A protein surface that mixes charged, polar and small hydrophobic side chains poses a difficult problem: a binder has to cover the nonpolar parts without stripping water from polar groups that it cannot pair. The site here was such a surface, built from helices, a loop and a little strand. It belonged to an HxlR-type helix-turn-helix domain-containing protein from Lactobacillaceae, whose sequence below may represent a single domain.

Target: MKKKRKGGTTMAFEPVDCWIDAGLDSLLGKWKIPVLIQLRATPVLRFSDLQRALPDVTKKMLTQTLRELAADDLVQRTVYPTVPPKVEYRLTAHGQELIPTLDALHAWGIQHRAHLQASGQRGAGAE

Starting nanobody (VHH): EVQLVESGGGLVQAGGSLRLSCVASGITVSNRLLAWYRQPPGNERDWVATITSDLTFYADSVKGRFTVSRDNAKNTLYLQMNSLEPEDTATYYCWDYTLNIWGQGTLVTVSS

The two are predicted to dock like this:
């Protein structure tokens, strides 16, 4: 016996796929976007460079953030066999593909902040 | 309209120095994320240096020899290049992170 969906098997309506939540899962976290922005602006950084660029991040939070970004294939960690070992962080090829999306959000964010300041909205003036 | 215009390139002997300038119009350079990149002949564009609000970062190949700075009064980003080597031969570009805008480039040739 053939199971019918509402509207029949040839006319089933599927929900609109929304993958924004999947993308946001990879970016949610206080430090993920800040780390990605630093690597966008400076293509190769060491752990200490990231600490200097993000002075409010703790070592524990930065370590966890980098691990999560690596798990999502957005950031790669490379160990060079020098004495002492040199450890560098870069965006992956997949992470590079994210950059136009972040650039678009950044551009809109600038216009949005300017809009709020021009309209007198309290949050825009406070920064 | 926003523009970045590089200048100061030229022919220099190994061991010499040059200062590159990147004059901005349509934006101010103060507190912006700005960078220098270079493209050696026949190669891809390589990162050289980044300046943020109060921090600078350098590629290992130029660290200690190159200094990035800005002059807010002249709305200009600088790259001071010392102890130049033939491997530094490239077209040098300035880049604005915020708008993703590049200058036209200025050619630096380092002869041995």
């Amino acid at each position: 016996m053939k199971k019918k969906r509402k509207g029949g098997t040839t006319m089933a309506f599927e929900p609109v796929d929304c993958w924004i939540d999947a993308g946001l899962d990879s970016l949610l976290g206080k430090w993920k976007i800040p780390v990605l922005i630093q690597l966008r602006a400076t293509p190769v950084l060491r752990f200490s460079d990231l600490q200097r660029a993000l002075p409010d991040v703790t070592k524990k939070m930065l370590t966890q953030t980098l691990r999560e970004l690596a798990a999502d294939d957005l950031v790669q960690r490379t160990v060079y066999p020098t004495v002492p070992p040199k450890v560098e962080y870069r965006l992956t090829a997949h992470g590079q593909e994210l950059i136009p999306t972040l650039d678009a959000l950044h551009a809109w964010g600038i216009q949005h902040r300017a809009h709020l300041q021009a309209s007198g909205q309290r949050g825009a003036g406070a920064e | 309209e926003v523009q970045l215009v590089e200048s100061g390139g030229g022919l220099v002997q190994a061991g010499g120095s040059l200062r590159l300038s990147c004059v901005a119009s349509g934006i101010t350079v103060s507190n912006r994320l700005l960078a220098w990149y270079r493209q050696p002949p026949g190669n891809e564009r390589d990162w050289v240096a980044t300046i943020t609000s109060d921090l600078t970062f350098y590629a290992d190949s130029v660290k200690g020899r190159f200094t990035v700075s800005r002059d807010n009064a002249k709305n200009t980003l600088y790259l001071q290049m010392n102890s130049l080597e033939p491997e530094d031969t490239a077209t040098y570009y300035c880049w604005d992170y915020t708008l993703n805008i590049w200058g036209q480039g200025t050619l630096v040739t380092v002869s041995s």

All structures and binding outcomes described here came from computation, not measurement. Residues are numbered sequentially along each chain, not by an antibody scheme. Each variant was made from, and compared with, the best design so far, called the current lead.

## Variant 1: T50Q

T50Q lengthened a polar side chain in the binder's CDR2. The starting design could not be placed reliably on the target, so Thr50 had no assignable contacts. Computed binding went down. The variant's placement was also uncertain, leaving no structural explanation.

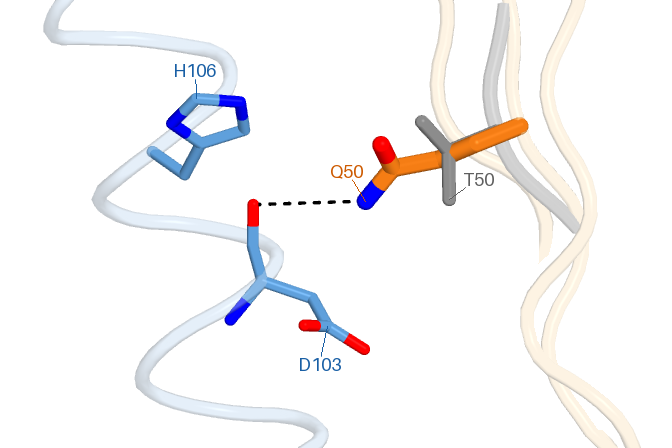
T50Q, with the old binder laid onto the new pose, showing the old side chain in gray, the new one in orange and target Asp103 and His106 in blue. The close-ups each come from a single predicted structure, whose polar contacts are dashed; only those that persist from model to model count as bonds in the text.

## Variant 2: N100Y

In the binder's CDR3, N100Y replaced Asn100, whose partners were unknown, with a large aromatic residue. This sent computed binding down. No dependable model of the complex emerged to show why.

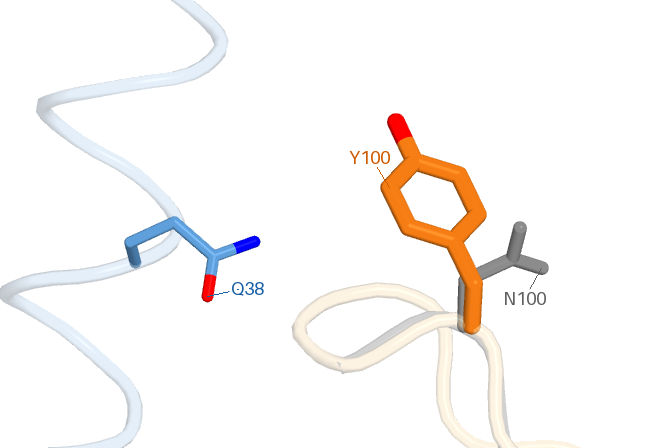
N100Y near target Gln38, with the old binder laid onto the new pose.

## Variant 3: T56L

T56L made CDR2 position 56 more hydrophobic, replacing a threonine with no established contacts. Computed binding stayed about level, and the binding mode remained unresolved. The substitution was not kept.

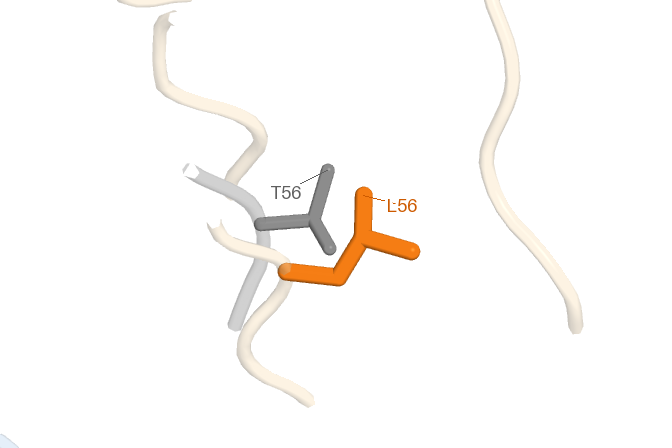
T56L, with no target residue close enough to be drawn.

## Variant 4: N100D

N100D gave binder position 100, still without known partners, a negative charge with little change in shape. Computed binding fell. Without a trustworthy placement, the loss could not be traced to any particular interaction.

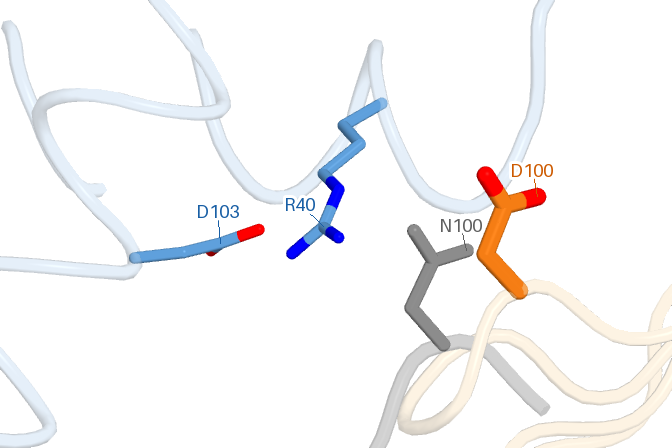
N100D with target Arg40 and Asp103.

## Variant 5: T50Y

T50Y exchanged the binder's small Thr50, its contacts undefined, for a phenolic ring. Computed binding went down, and the complex stayed ill defined. Since glutamine and tyrosine are both larger than threonine, limited room was a possible explanation.

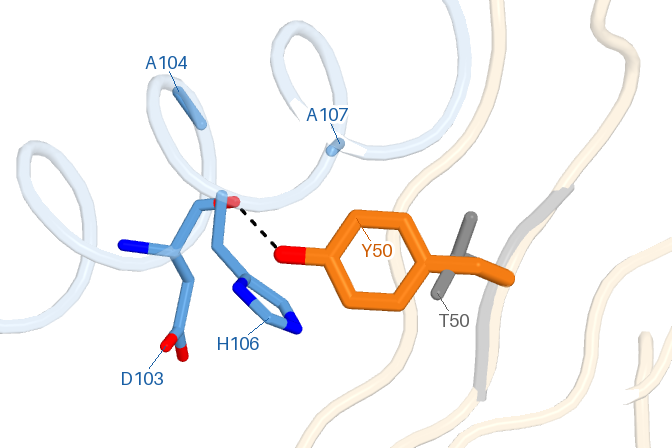
T50Y near target Asp103, Ala104, His106 and Ala107, with the old binder laid onto the new pose.

## Variant 6: N100L

N100L swapped the amide of binder Asn100, with no partner yet assigned, for a hydrocarbon of similar size. The result was a drop in computed binding, again with no reliable contacts. Aromatic, acidic and aliphatic replacements had all lost ground, suggesting that the neutral amide was useful.

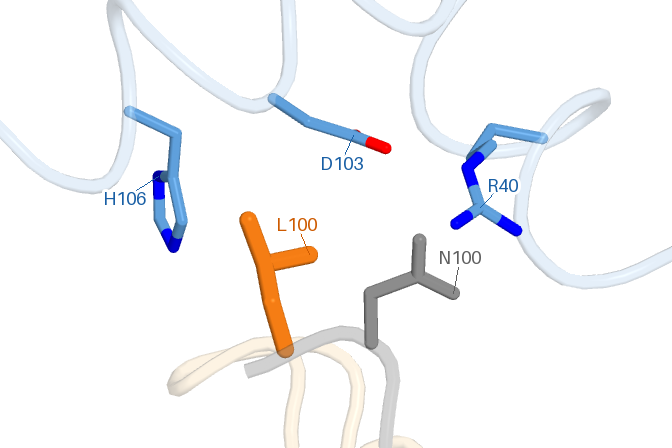
N100L with target Arg40, Asp103 and His106.

## Variant 7: Y97F

Y97F removed the hydroxyl from Tyr97 in CDR3, another residue whose contacts were unknown. Computed binding went up, and this variant became the current lead.

The binder now took a defined position, with Phe97 resting against target Ile37, Arg40 and Ala41. These helical residues offer a largely nonpolar surface, if the hydrocarbon stem of the arginine is included. Phenylalanine probably suited it because the ring could be buried without the cost of dehydrating a hydroxyl.

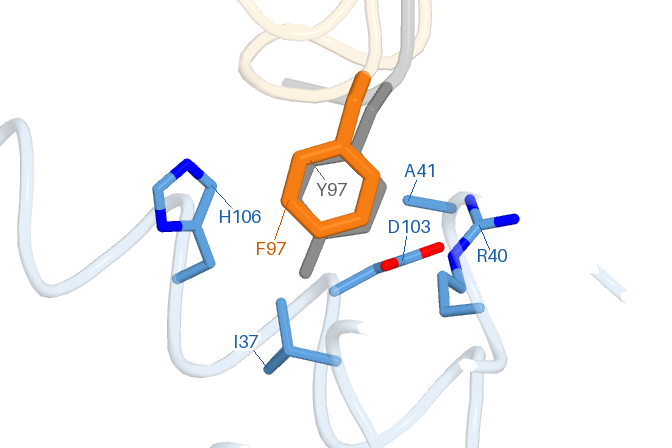
Y97F with target Ile37, Arg40, Ala41, Asp103 and His106.

## Variant 8: F97R

F97R put a flexible cation in place of the binder ring that lay against target Ile37, Arg40 and Ala41. Computed binding went down sharply, and the binder could no longer be placed with confidence. Arginine likely sacrificed nonpolar packing while bringing a positive charge close to target Arg40.

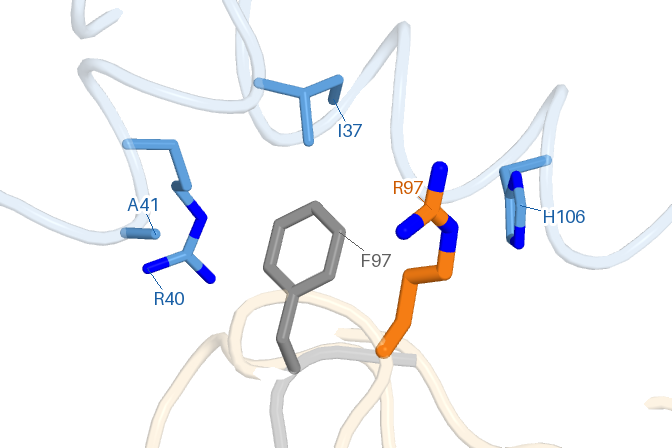
F97R with target Ile37, Arg40, Ala41 and His106.

## Variant 9: F57M

Phe57 in CDR2 contacted target Thr42, Leu45 and Asp49, and F57M replaced it with a flexible hydrophobic chain. A large fall in computed binding followed, along with the loss of a defined binding mode. Hydrophobicity alone was apparently insufficient, and the flat, rigid shape of the ring may have mattered.

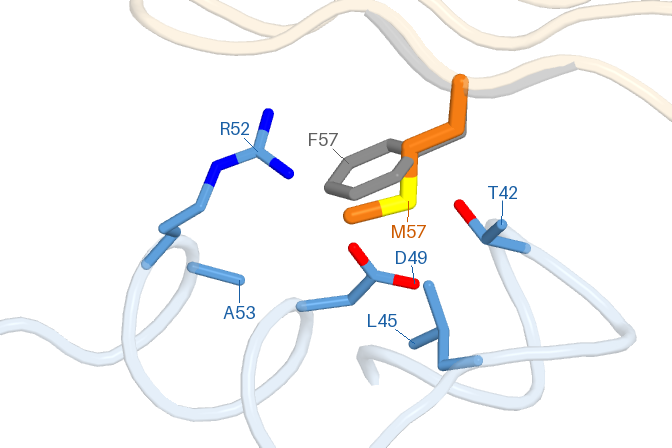
F57M laid onto the earlier design's pose, with target Thr42, Leu45, Asp49, Arg52 and Ala53.

## Variant 10: T98G

T98G removed the side chain of CDR3 Thr98, which hydrogen-bonded to target His106 through its backbone. Computed binding went down, and the placement became uncertain. Glycine can still make backbone hydrogen bonds, so a plausible cause was added flexibility next to the binder's Phe97.

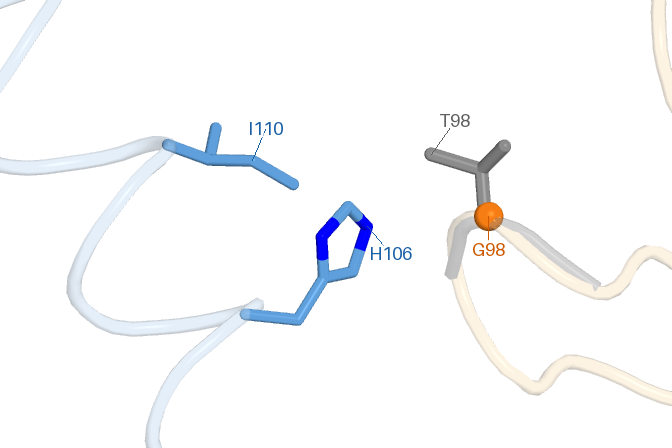
T98G laid onto the earlier design's pose, with target His106 and Ile110.

## Variant 11: L55V

L55V shortened CDR2 Leu55, which leaned on target Arg52 and Ala53. There was little change in computed binding, and the current lead kept its leucine.

Val55 reached only Arg52. Elsewhere, binder Phe57 picked up target Ala53, while binder Phe97 lost touch with target Ala41. These small gains and losses may have roughly cancelled.

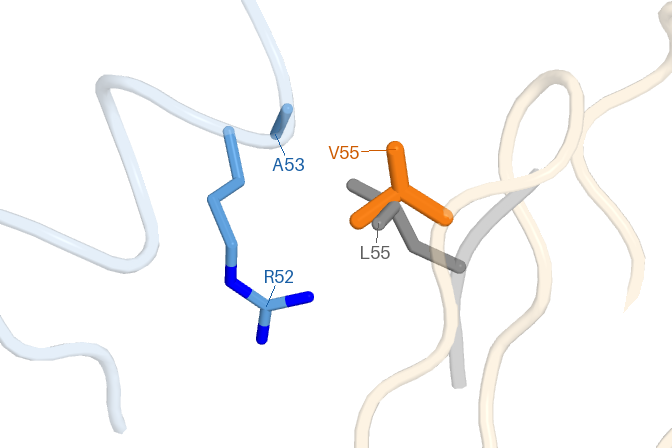
L55V with target Arg52 and Ala53.

## Variant 12: T56P

T56P introduced proline at CDR2 Thr56, which only grazed target Arg52. Computed binding declined, and no reliable arrangement of the complex remained. Leucine had been tolerated here in the starting design, so the likely trouble was the backbone: proline restricts its angles and could have disturbed the neighbouring Leu55 and Phe57.

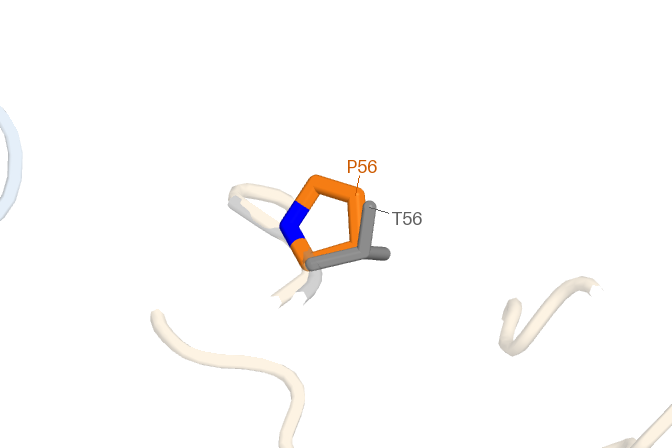
T56P, with no target residue near enough to be shown.

## Variant 13: F57Y

F57Y added a hydroxyl to the binder ring that sat against target Thr42, Leu45 and Asp49. Computed binding went down steeply, and the new contacts could not be assigned. The hydroxyl may have been crowded or buried without a partner. Together with the methionine result, this pointed to a preference for a ring with a nonpolar tip.

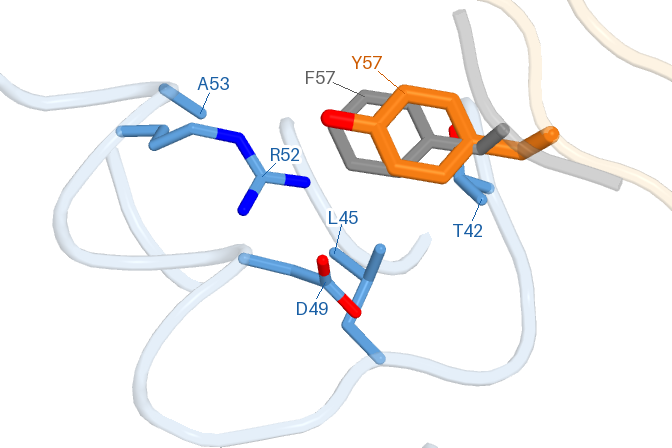
F57Y with target Thr42, Leu45, Asp49, Arg52 and Ala53.

## Variant 14: T98F

T98F placed a bulky ring at binder Thr98, whose contact was the backbone hydrogen bond to target His106. Computed binding was essentially unchanged, so threonine stayed. Phe98 preserved that bond and also lay against His106, but the extra packing seemingly brought no net benefit.

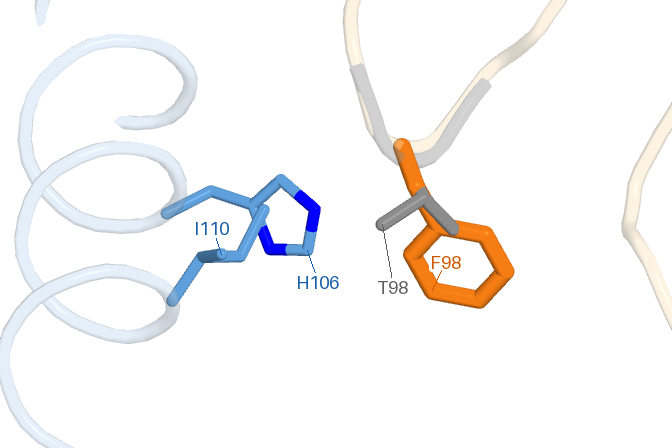
T98F with target His106 and Ile110.

## Variant 15: L33Y

In CDR1, L33Y replaced Leu33, which made no consistent contact with the target. Computed binding rose, and L33Y joined Y97F in the current lead.

Tyr33 formed a hydrogen bond to target Gln38 and packed against Ala41. The longer side chain probably bridged a gap that leucine could not. Tyrosine had been disfavored at binder positions 57 and 97, but here its hydroxyl had a polar partner within reach.

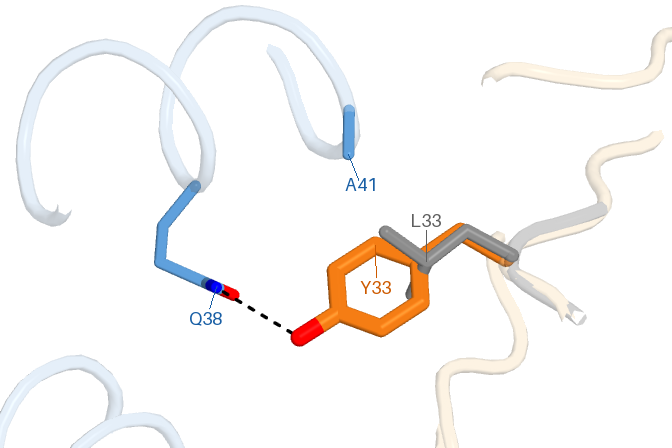
L33Y with target Gln38 and Ala41.

## Variant 16: T98D

T98D put a carboxylate at binder Thr98, still linked to target His106 through its backbone. Computed binding went up, and the substitution was carried into the current lead.

Asp98 hydrogen-bonded to His106 and touched target Ile110, while binder Phe97 gained contact with His106. A carboxylate is a good acceptor for a histidine NH, and this pairing may have helped seat the loop against the helix in a way that phenylalanine's bulk had not.

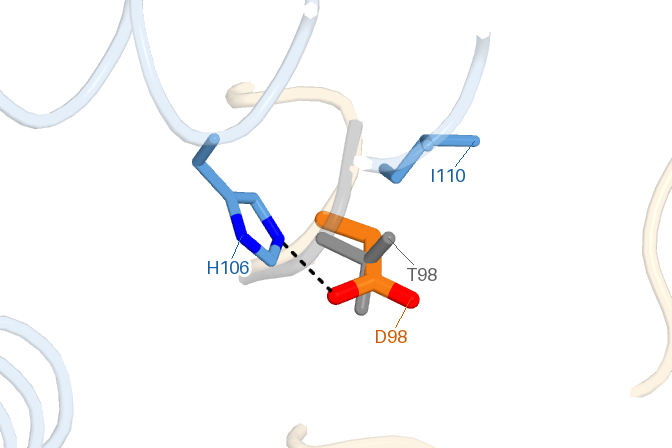
T98D with target His106 and Ile110.

## Variant 17: D98G

D98G deleted the binder side chain that engaged target His106 and Ile110. Computed binding dropped by a wide margin, and aspartate was retained.

Gly98 made a backbone hydrogen bond to His106 but no longer reached Ile110. Glycine had now lost against both threonine and aspartate, consistent with a cost of loop flexibility, compounded here by the missing aspartate interactions.

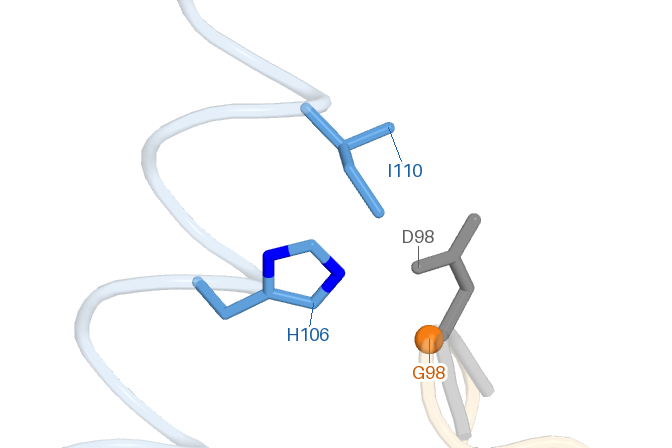
D98G with target His106 and Ile110.

## The resulting design

The best design overall was L33Y+Y97F+T98D. Its computed binding was far above that of the starting nanobody, although the interface was predicted with only moderate confidence.

Final sequence: EVQLVESGGGLVQAGGSLRLSCVASGITVSNRYLAWYRQPPGNERDWVATITSDLTFYADSVKGRFTVSRDNAKNTLYLQMNSLEPEDTATYYCWDFDLNIWGQGTLVTVSS

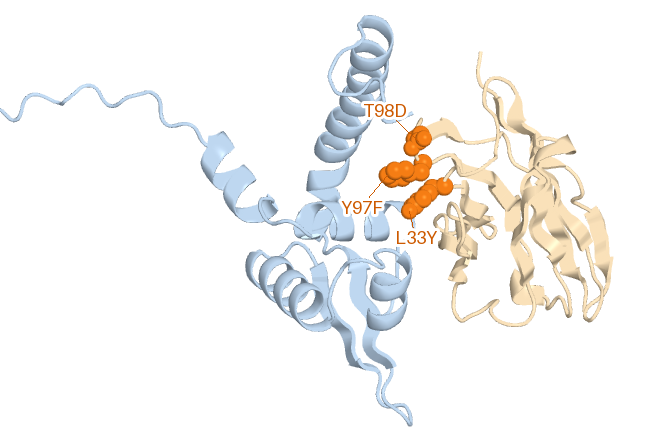
The whole final complex, with the target in pale blue, the binder in pale orange and the side chains that differ from the start as orange spheres.

This model also offered possible reasons for the early losses. Binder Thr50 hydrogen-bonded to the backbone of target Ala41 and touched Thr42, a close fit that larger residues might spoil. Binder Asn100 hydrogen-bonded to target Arg40, which tyrosine or leucine might not reproduce. That contact did not explain why aspartate, a natural partner for arginine, also lost.

Several untested binder positions completed the interface. Trp95 in CDR3 lay against target Arg40 and Ala41, and framework Trp47 covered target Thr42, Pro43 and Val44. Framework Asp60 formed a salt bridge with target Lys86 but sat near the like-charged Glu88, just as binder Lys63 sat near target Arg46.

## What the target wants

The predictions favored phenylalanine at binder position 97, against target Ile37, Arg40, Ala41 and His106, and at position 57, against target Thr42, Leu45 and Asp49. Around these nonpolar rings, they favored binder side chains with specific hydrogen-bond partners on the target: Tyr33 with Gln38, Asp98 with His106, a small Thr50 with the Ala41 backbone, and a neutral Asn100 with Arg40. Binder position 55 accepted either leucine or valine.

They disfavored a hydroxyl on either phenylalanine, methionine at 57, arginine at 97, larger residues at 50 and every tested replacement of Asn100. They also argued against changing the backbone's freedom beside the two rings, whether with proline at 56 or glycine at 98.